The target was the arsenical resistance operon repressor from Actinomycetes.

Target sequence: MSEDVTIATRQRRTKAPGDADCGTDPLCCVPLGDAGFTEADAERVANVLKAMGDPARVRVLALIRGALSGEVCVGELVEPLGLSQPTVSHHLRVMTEAGLLRRERRGSWAWYSINADRLAEIRTLLA

Starting binder sequence: SSPEEQLNAMWANALDELDAAGKDKGKRKKIKKDGKAKIEKVKKENPEVAKEADEYMQMLDEA

Predicted complex (target, then binder):
């Protein structure tokens, strides 16, 4: 019995996938096995994607990625974003709580960098 | 330090305390109450940052 462990392997068909004989049947619809991706994994990835789903937060990501040090503080984002400091702080909190950013307090200021582990999970899912 | 810097520090301190408290509802309620009281004092003394202070206090309520 063949196992379809990747979605990409199915796209030579004339119909939606279905039916038991995937080699000759235009409808090949069999239960998928566990791809090693748990409900907890899905929740974690979904939270990151939801945090990314805001134009200001996409712009934050671009600014952090463009920073030579790979990290920024709140003050560096205010002018490029054209937002108040509390609004920038709100976006950074949302992104950090979702696991998209890491936060490190240095004196009076917090510094933010991209959480590479969470991006790697998304990259793996979408590759 | 400027009123804007004071507000940022109060917010950052409150956020650190909320992170440490985790899901302890009693500690979180106290942290939010204390943080808002500090921000309210800055707001009363510095009317020019009233809008920012209100934004920070709303964010504490929602945290």
């Amino acid at each position: 019995m063949s196992e379809d462990v990747t979605i990409a392997t199915r796209q030579r068909r004339t119909k939606a996938p279905g039916d038991a004989d995937c080699g000759t049947d235009p409808l090949c619809c069999v239960p998928l096995g566990d791809a090693g991706f748990t409900e907890a994994d899905a929740e974690r990835v979904a939270n990151v994607l939801k945090a990314m789903g805001d134009p200001a937060r996409v712009r934050v990501l671009a600014l952090i990625r463009g920073a030579l040090s790979g990290e920024v503080c709140v003050g560096e984002l205010v002018e490029p974003l054209g937002l108040s400091q509390p609004t920038v702080s709100h976006h950074l909190r949302v992104m950090t709580e979702a696991g998209l950013l890491r936060r490190e307090r240095r004196g009076s200021w917090a510094w933010y960098s991209i959480n590479a582990d969470r991006l790697a999970e998304i990259r793996t899912l979408l590759a | 330090s400027s009123p804007e810097e004071q507000l940022n520090a109060m917010w950052a301190n409150a956020l650190d305390e909320l992170d440490a408290a985790g899901k302890d509802k009693g500690k979180r309620k106290k942290i939010k109450k204390d943080g808002k009281a500090k921000i309210e004092k800055v707001k009363k003394e510095n009317p020019e940052v009233a809008k920012e202070a209100d934004e920070y206090m709303q964010m504490l309520d929602e945290a």

Every structure and binding outcome described here was predicted computationally rather than measured.

## Variant 1: Y56->M

The Y56->M variant's predicted affinity sank far below that of the starting design, the first incumbent. In the binder's third helix, Y56 had rested against target P86, whereas the methionine variant could not be placed reliably on the target. Aromatic rings stack well against proline, and a flexible methionine was probably a poor substitute.

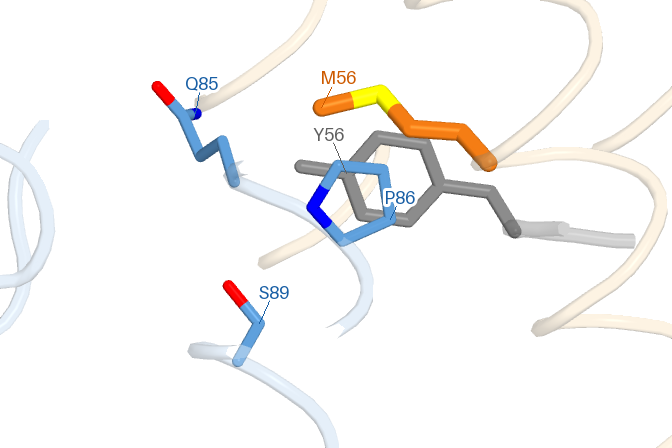
The Y56->M swap near target Q85, P86 and S89, with the old side chain in gray, the new one in orange and target residues in blue. Dashes in these pictures mark polar contacts in a single prediction; the text follows the consensus of the predictions, so the two can differ.

## Variant 2: M59->L

With M59->L, the binder was predicted to hold the target about as tightly as the incumbent. In the third helix, M59 had touched target P86, S89 and H90, and leucine retained P86 and H90. Another hydrophobic side chain of similar size thus appeared adequate even without S89, but the incumbent stayed unchanged.

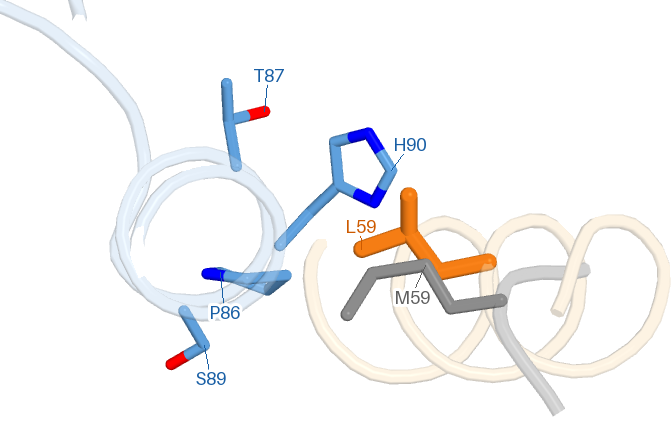
The M59->L swap beside target P86, T87, S89 and H90.

## Variant 3: E55->Y

Applied to the starting design, E55->Y yielded a much looser binder in the prediction. This third-helix glutamate had formed hydrogen bonds with target S84 and T87 while lying against P86; with tyrosine, no dependable complex emerged. A carboxylate readily accepts hydrogen bonds from neighbouring hydroxyls, an arrangement that a bulky phenol presumably could not reproduce.

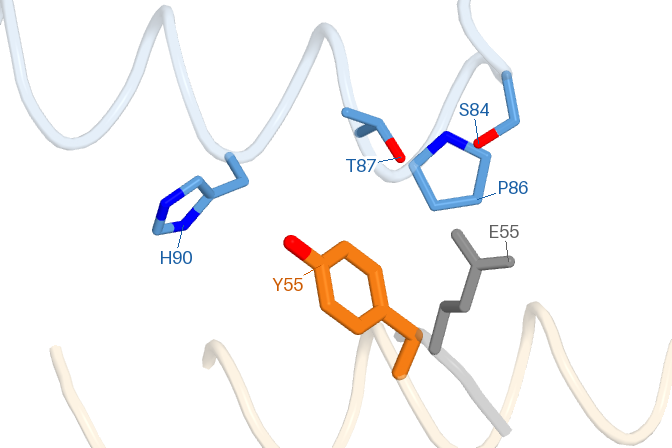
The E55->Y swap with target S84, P86, T87 and H90.

## Variant 4: D16->A

When D16->A was made, the incumbent was expected to remain the better binder. In the first helix, D16 had formed salt bridges with target R103 and R105. The variant's binding geometry was uncertain, but alanine has no charge to offer these arginines, which plausibly explained the decline.

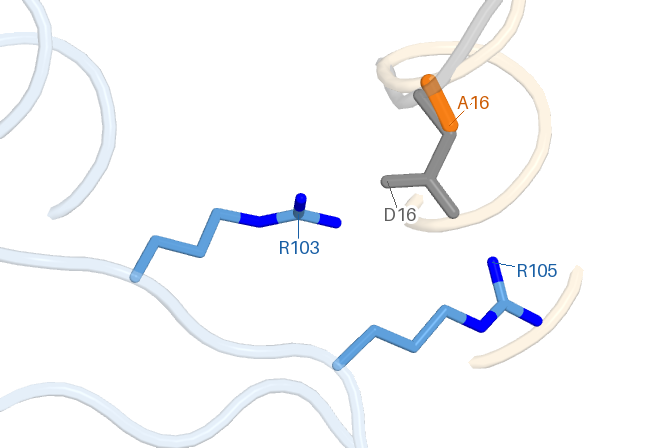
The D16->A swap facing target R103 and R105.

## Variant 5: E52->F and M59->S

The computed affinity of the variant combining E52->F and M59->S fell below the incumbent's. Both original third-helix residues had contacted target P86, with M59 also reaching S89 and H90, and the variant had no well-defined placement. Serine may have offered too little nonpolar surface, or phenylalanine may have fitted poorly; their effects could not be separated.

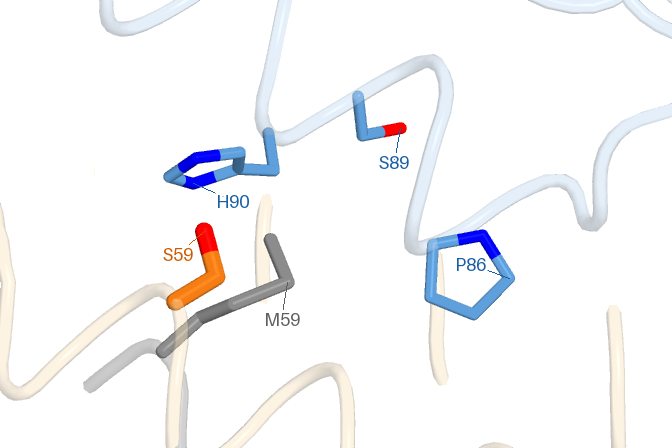
The M59->S swap near target P86, S89 and H90.

## Variant 6: Y56->L

The next swap was Y56->L, and the resulting binder was predicted to be looser than the incumbent. The contact between Y56 and target P86 gave way to a complex too uncertain to interpret. Leucine cost less than methionine had, but both results suggested that hydrophobicity alone could not replace tyrosine's ring and hydroxyl.

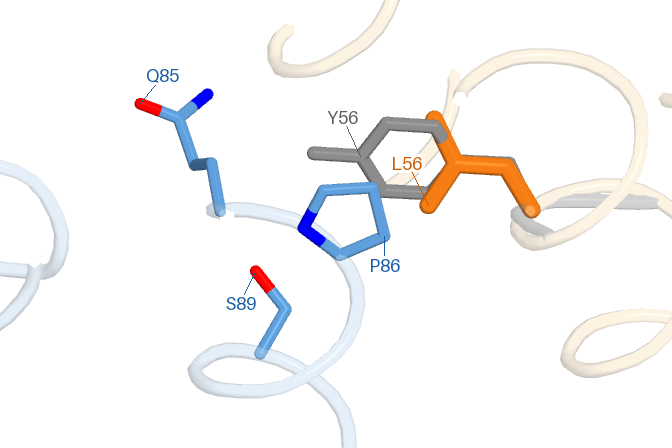
The Y56->L variant laid onto the earlier design's pose, with target Q85, P86 and S89.

## Variant 7: A12->M and E52->D

Together, A12->M and E52->D yielded a far tighter predicted binder, which became the incumbent. In the first helix, A12 had touched only target R105, whereas methionine extended across R103, R105 and A110 on the target's strands. D52 kept the glutamate's contact with target P86. Elsewhere, binder E5 gained packing and a hydrogen bond with target S108, binder Y56 gained a hydrogen bond to target S89, and binder L15 lost contact with target R103.

Methionine could plausibly cover the nonpolar stems of the arginines better than alanine. Neither swap was tested alone, however, so the improvement belonged to the pair, and both were carried forward.

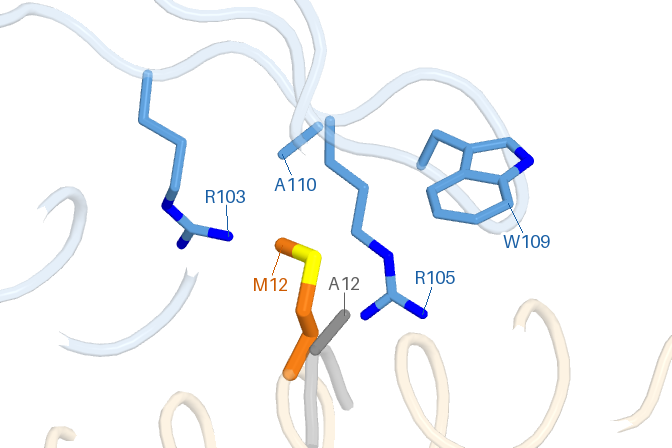
The A12->M swap against target R103, R105, W109 and A110.

## Variant 8: D52->P

Once D52->P was introduced, the new incumbent was predicted to be much the better binder. Proline still touched target P86, as aspartate had, but binder E4 lost a backbone hydrogen bond with target Q85, and binder E5 parted from target S108. A salt bridge appeared between binder D19 and target R103. Proline lacks an amide hydrogen and restricts the backbone, so it may have disturbed the third helix and shifted the whole binder.

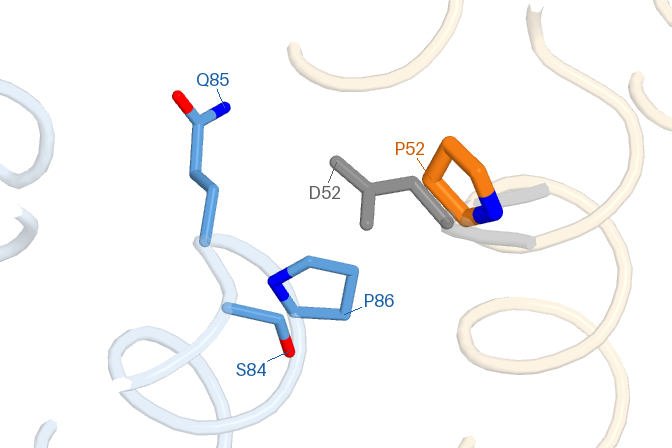
The D52->P swap beside target S84, Q85 and P86.

## Variant 9: E4->D and E5->D

The modelled affinity of the variant carrying E4->D and E5->D dropped far below the incumbent's. At the start of the first helix, the backbone hydrogen bond between E4 and target Q85 dwindled to a marginal contact. E5 had engaged target S108 and W109, but D5 made no consistent contact. Binder Y56 also lost its hydrogen bond to target S89, although binder M12 gained a backbone hydrogen bond with target R105 and binder D19 paired with target R103. Both swaps preserved charge, suggesting that reach mattered at one position or both.

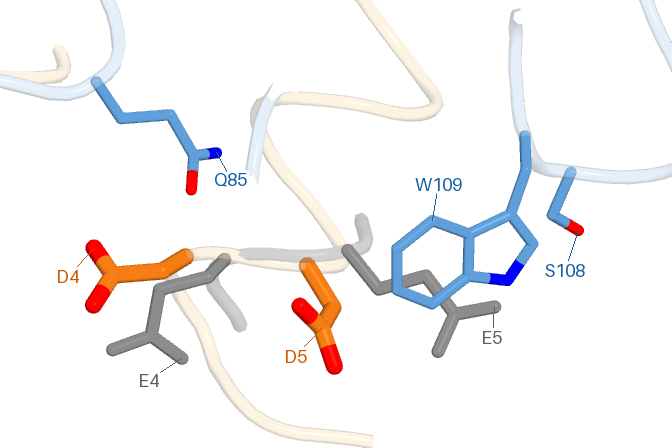
The E4->D and E5->D swaps near target Q85, S108 and W109.

## Variant 10: E5->N

With E5->N alone, the binder was predicted to be far looser than the incumbent. Asparagine stayed against target W109 but gave up both the hydrogen bond and the packing at target S108, while binder Y56 lost its bond to target S89. This isolated position 5 as sensitive, although it did not distinguish the glutamate's length from its charge.

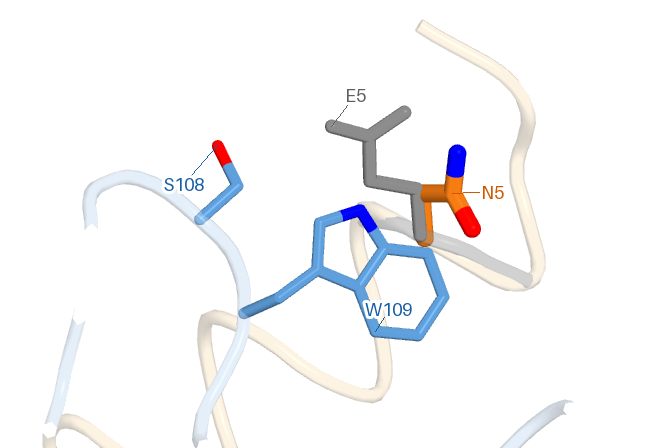
The E5->N swap with target S108 and W109.

## Variant 11: A63->Y

Placed at the binder's C-terminus, A63->Y yielded a weaker predicted binder. Alanine had only grazed target R93; tyrosine lay against it, and binder D19 gained a salt bridge to the same arginine. These added contacts did not explain the decline.

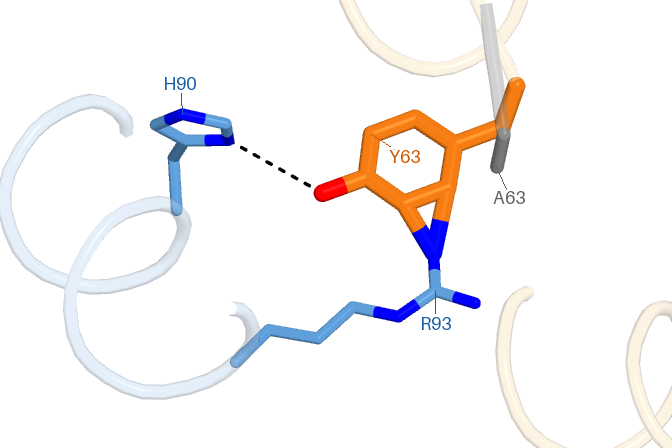
The A63->Y swap near target H90 and R93.

## Variant 12: N13->Y

After N13->Y, the incumbent was still expected to bind better. In the first helix, N13 had formed a hydrogen bond with target R105, whereas tyrosine merely leaned on that residue. Binder Y56 gained packing against target S89. The small amide was probably better positioned than the ring to accept a hydrogen bond from the arginine.

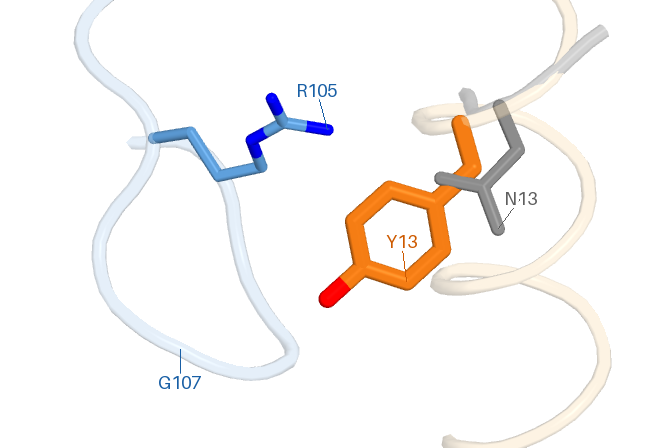
The N13->Y swap beside target R105 and G107.

## Variant 13: E5->W and D52->N

Predicted affinity fell below the incumbent's with E5->W and D52->N. Tryptophan touched target W109 but not S108, while N52 remained on target P86. Binder N8 exchanged its hydrogen bond to the target's S108 backbone for one to S89, and binder W11 gained contact with target S89 and H90. Binder D16 lost its salt bridge to target R105, and binder E55 its hydrogen bond to target T87. The pattern suggested a less favorable seating, attributable to neither swap alone.

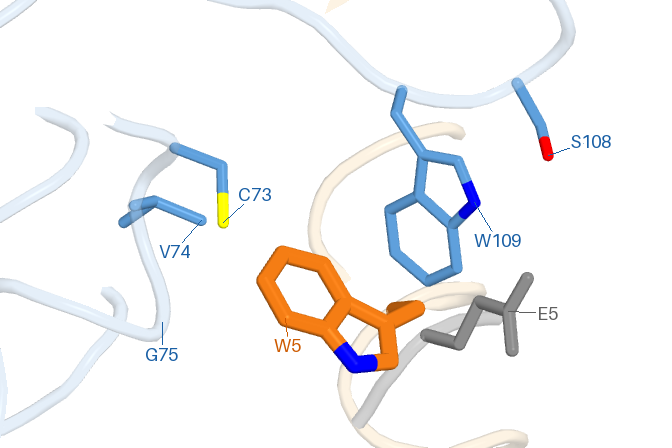
The E5->W swap with target V74, S108 and W109.

## Variant 14: E5->R and N13->Y

E5->R was evaluated alongside N13->Y, and the resulting binder was modelled as far looser than the incumbent. Arginine retained target W109 but lost S108, and Y13 scarcely reached target R105. Binder E55 lost its hydrogen bond to target T87, while binder Y56 gained packing against target S89. The decline exceeded that of N13->Y alone, implying an added cost from replacing the glutamate with a positive residue.

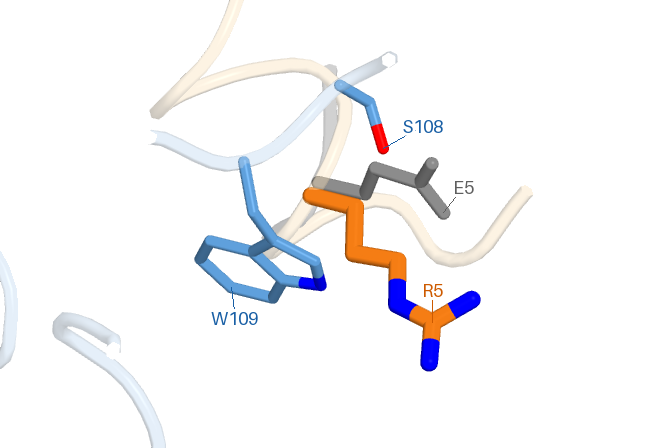
The E5->R swap near target S108 and W109.

## Variant 15: E55->Y

Applied this time to the binder carrying M12 and D52, E55->Y yielded a far looser predicted binder. Tyrosine lay against target P86 and T87 without the glutamate's hydrogen bonds to S84 and T87. Binder E4 and E5 lost their respective bonds to target Q85 and S108, although binder D19 paired with target R103. Agreement across both backgrounds supported a preference for the carboxylate over aromatic bulk.

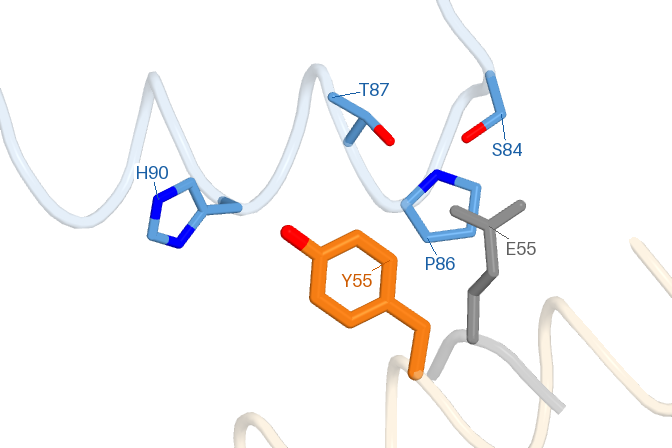
The E55->Y swap among target S84, P86, T87 and H90.

## Variant 16: W11->Y

When W11->Y was made, the incumbent remained by far the better binder in the prediction. This first-helix tryptophan had lain against target R93, which tyrosine only brushed. Binder E5 moved its hydrogen bond from target S108 to W109, and binder M12 lost contact with target A110. The broader indole ring probably offered the arginine a surface that tyrosine could not match.

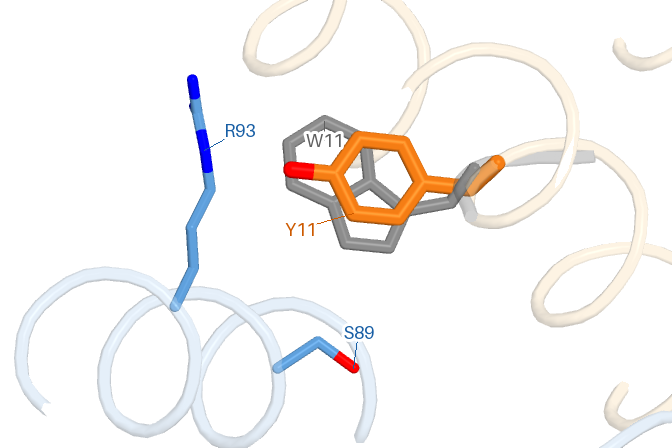
The W11->Y swap beside target S89 and R93.

## Variant 17: E5->F and Y56->W

The expected affinity of the variant with E5->F and Y56->W sank far below the incumbent's. Phenylalanine still touched target S108 and W109, but without the hydrogen bond to S108. Similarly, W56 covered target Q85, P86 and S89 but lacked tyrosine's hydrogen bonds to Q85 and S89. The backbone bond between binder E4 and target Q85 also disappeared. Packing apparently could not replace polar pairing, though each swap's share was unresolved.

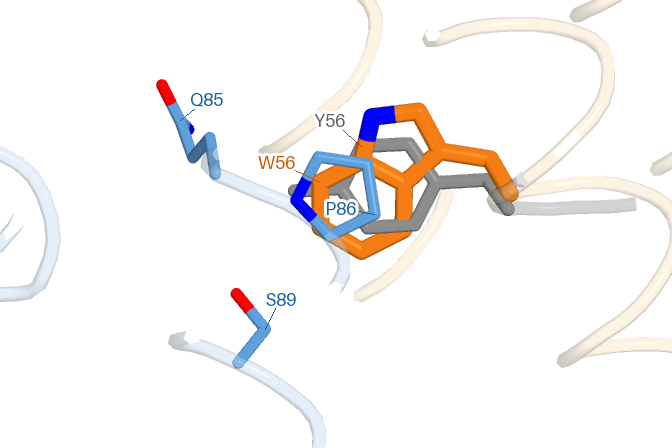
The Y56->W swap against target Q85, P86 and S89.

## Variant 18: N13->W and Y56->Q

With N13->W and Y56->Q, the binder was computed to be much looser than the incumbent. W13 hardly met target R105, and Q56 kept target P86 without bonding to Q85 or S89. Binder E5 also left target S108. New contacts from binder W11, D19 and A63 to target S89, R103 and R93, respectively, apparently did not compensate. Both positions had been sensitive individually, so either swap could have contributed.

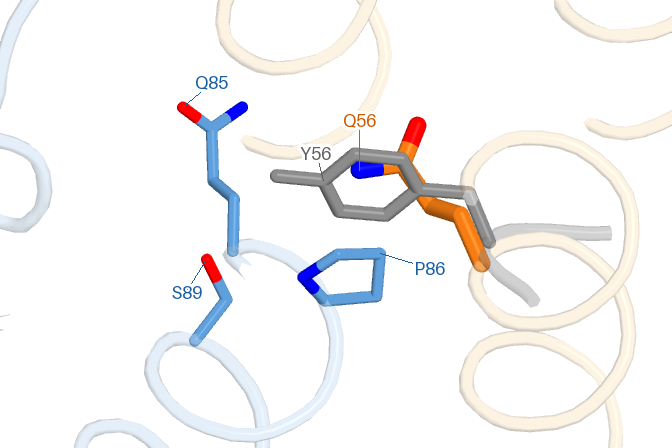
The Y56->Q swap near target Q85, P86 and S89.

## Variant 19: L15->T

Introduced into the first helix, L15->T yielded a far tighter predicted binder and was retained. Threonine contacted target R93, as leucine had. Around it, binder D19 gained a salt bridge to that arginine, binder W11 settled against target S89, and binder Y56 against target Q85. The smaller, more polar side chain may have made room for closer seating. The salt bridge alone was an incomplete explanation, since it had also appeared with A63->Y.

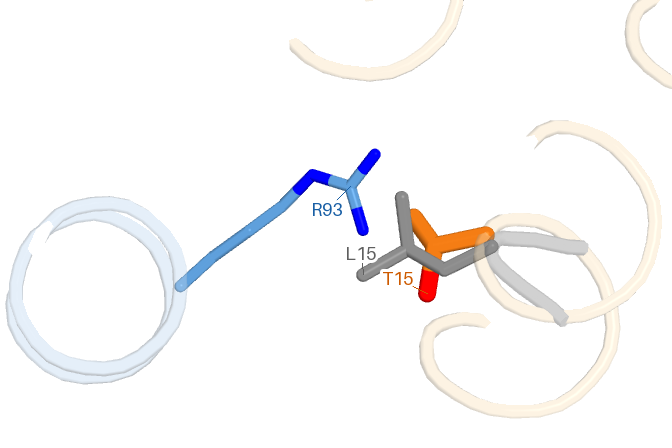
The L15->T swap beside target R93.

## The final design and the target's preferences

The best design combined A12->M, L15->T and E52->D. It was predicted to bind far better than the starting design, with a confidently modelled interface.

Final binder sequence: SSPEEQLNAMWMNATDELDAAGKDKGKRKKIKKDGKAKIEKVKKENPEVAKDADEYMQMLDEA

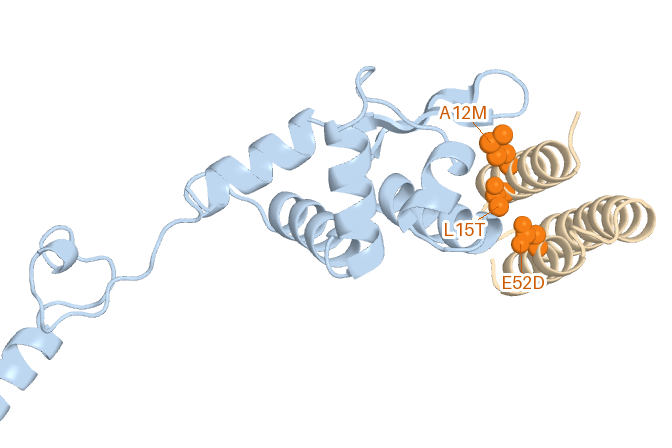
The final complex, with the target in pale blue, the binder in pale orange and side chains that differ from the start as orange spheres.

Along the binder's first helix, the predictions favored glutamate at position 5 for target S108 and W109, tryptophan at 11 and the small, polar threonine at 15 for target R93, asparagine at 13 for target R105, and aspartate at 16 for target R103 and R105. Methionine at 12, favored jointly with aspartate at 52, ultimately covered target R105, S108, W109 and A110. Binder E4, N8, A9 and D19 also made contacts but were not tested individually, and D19 lay close to the like charge of target E97.

Along the third helix, the predictions favored surrounding target P86 with aspartate at 52, a hydrogen-bonding glutamate at 55, tyrosine at 56 to bond with target Q85 and S89, and methionine or leucine at 59. They disfavored proline at 52, a neutral alanine at 16, a smaller ring at 11, aromatic bulk at 13, 55 or 63, and every variant that replaced E5 or Y56. Overall, they favored acidic and hydrogen-bonding partners for the target's arginines and serines, with nonpolar packing that left those pairings intact.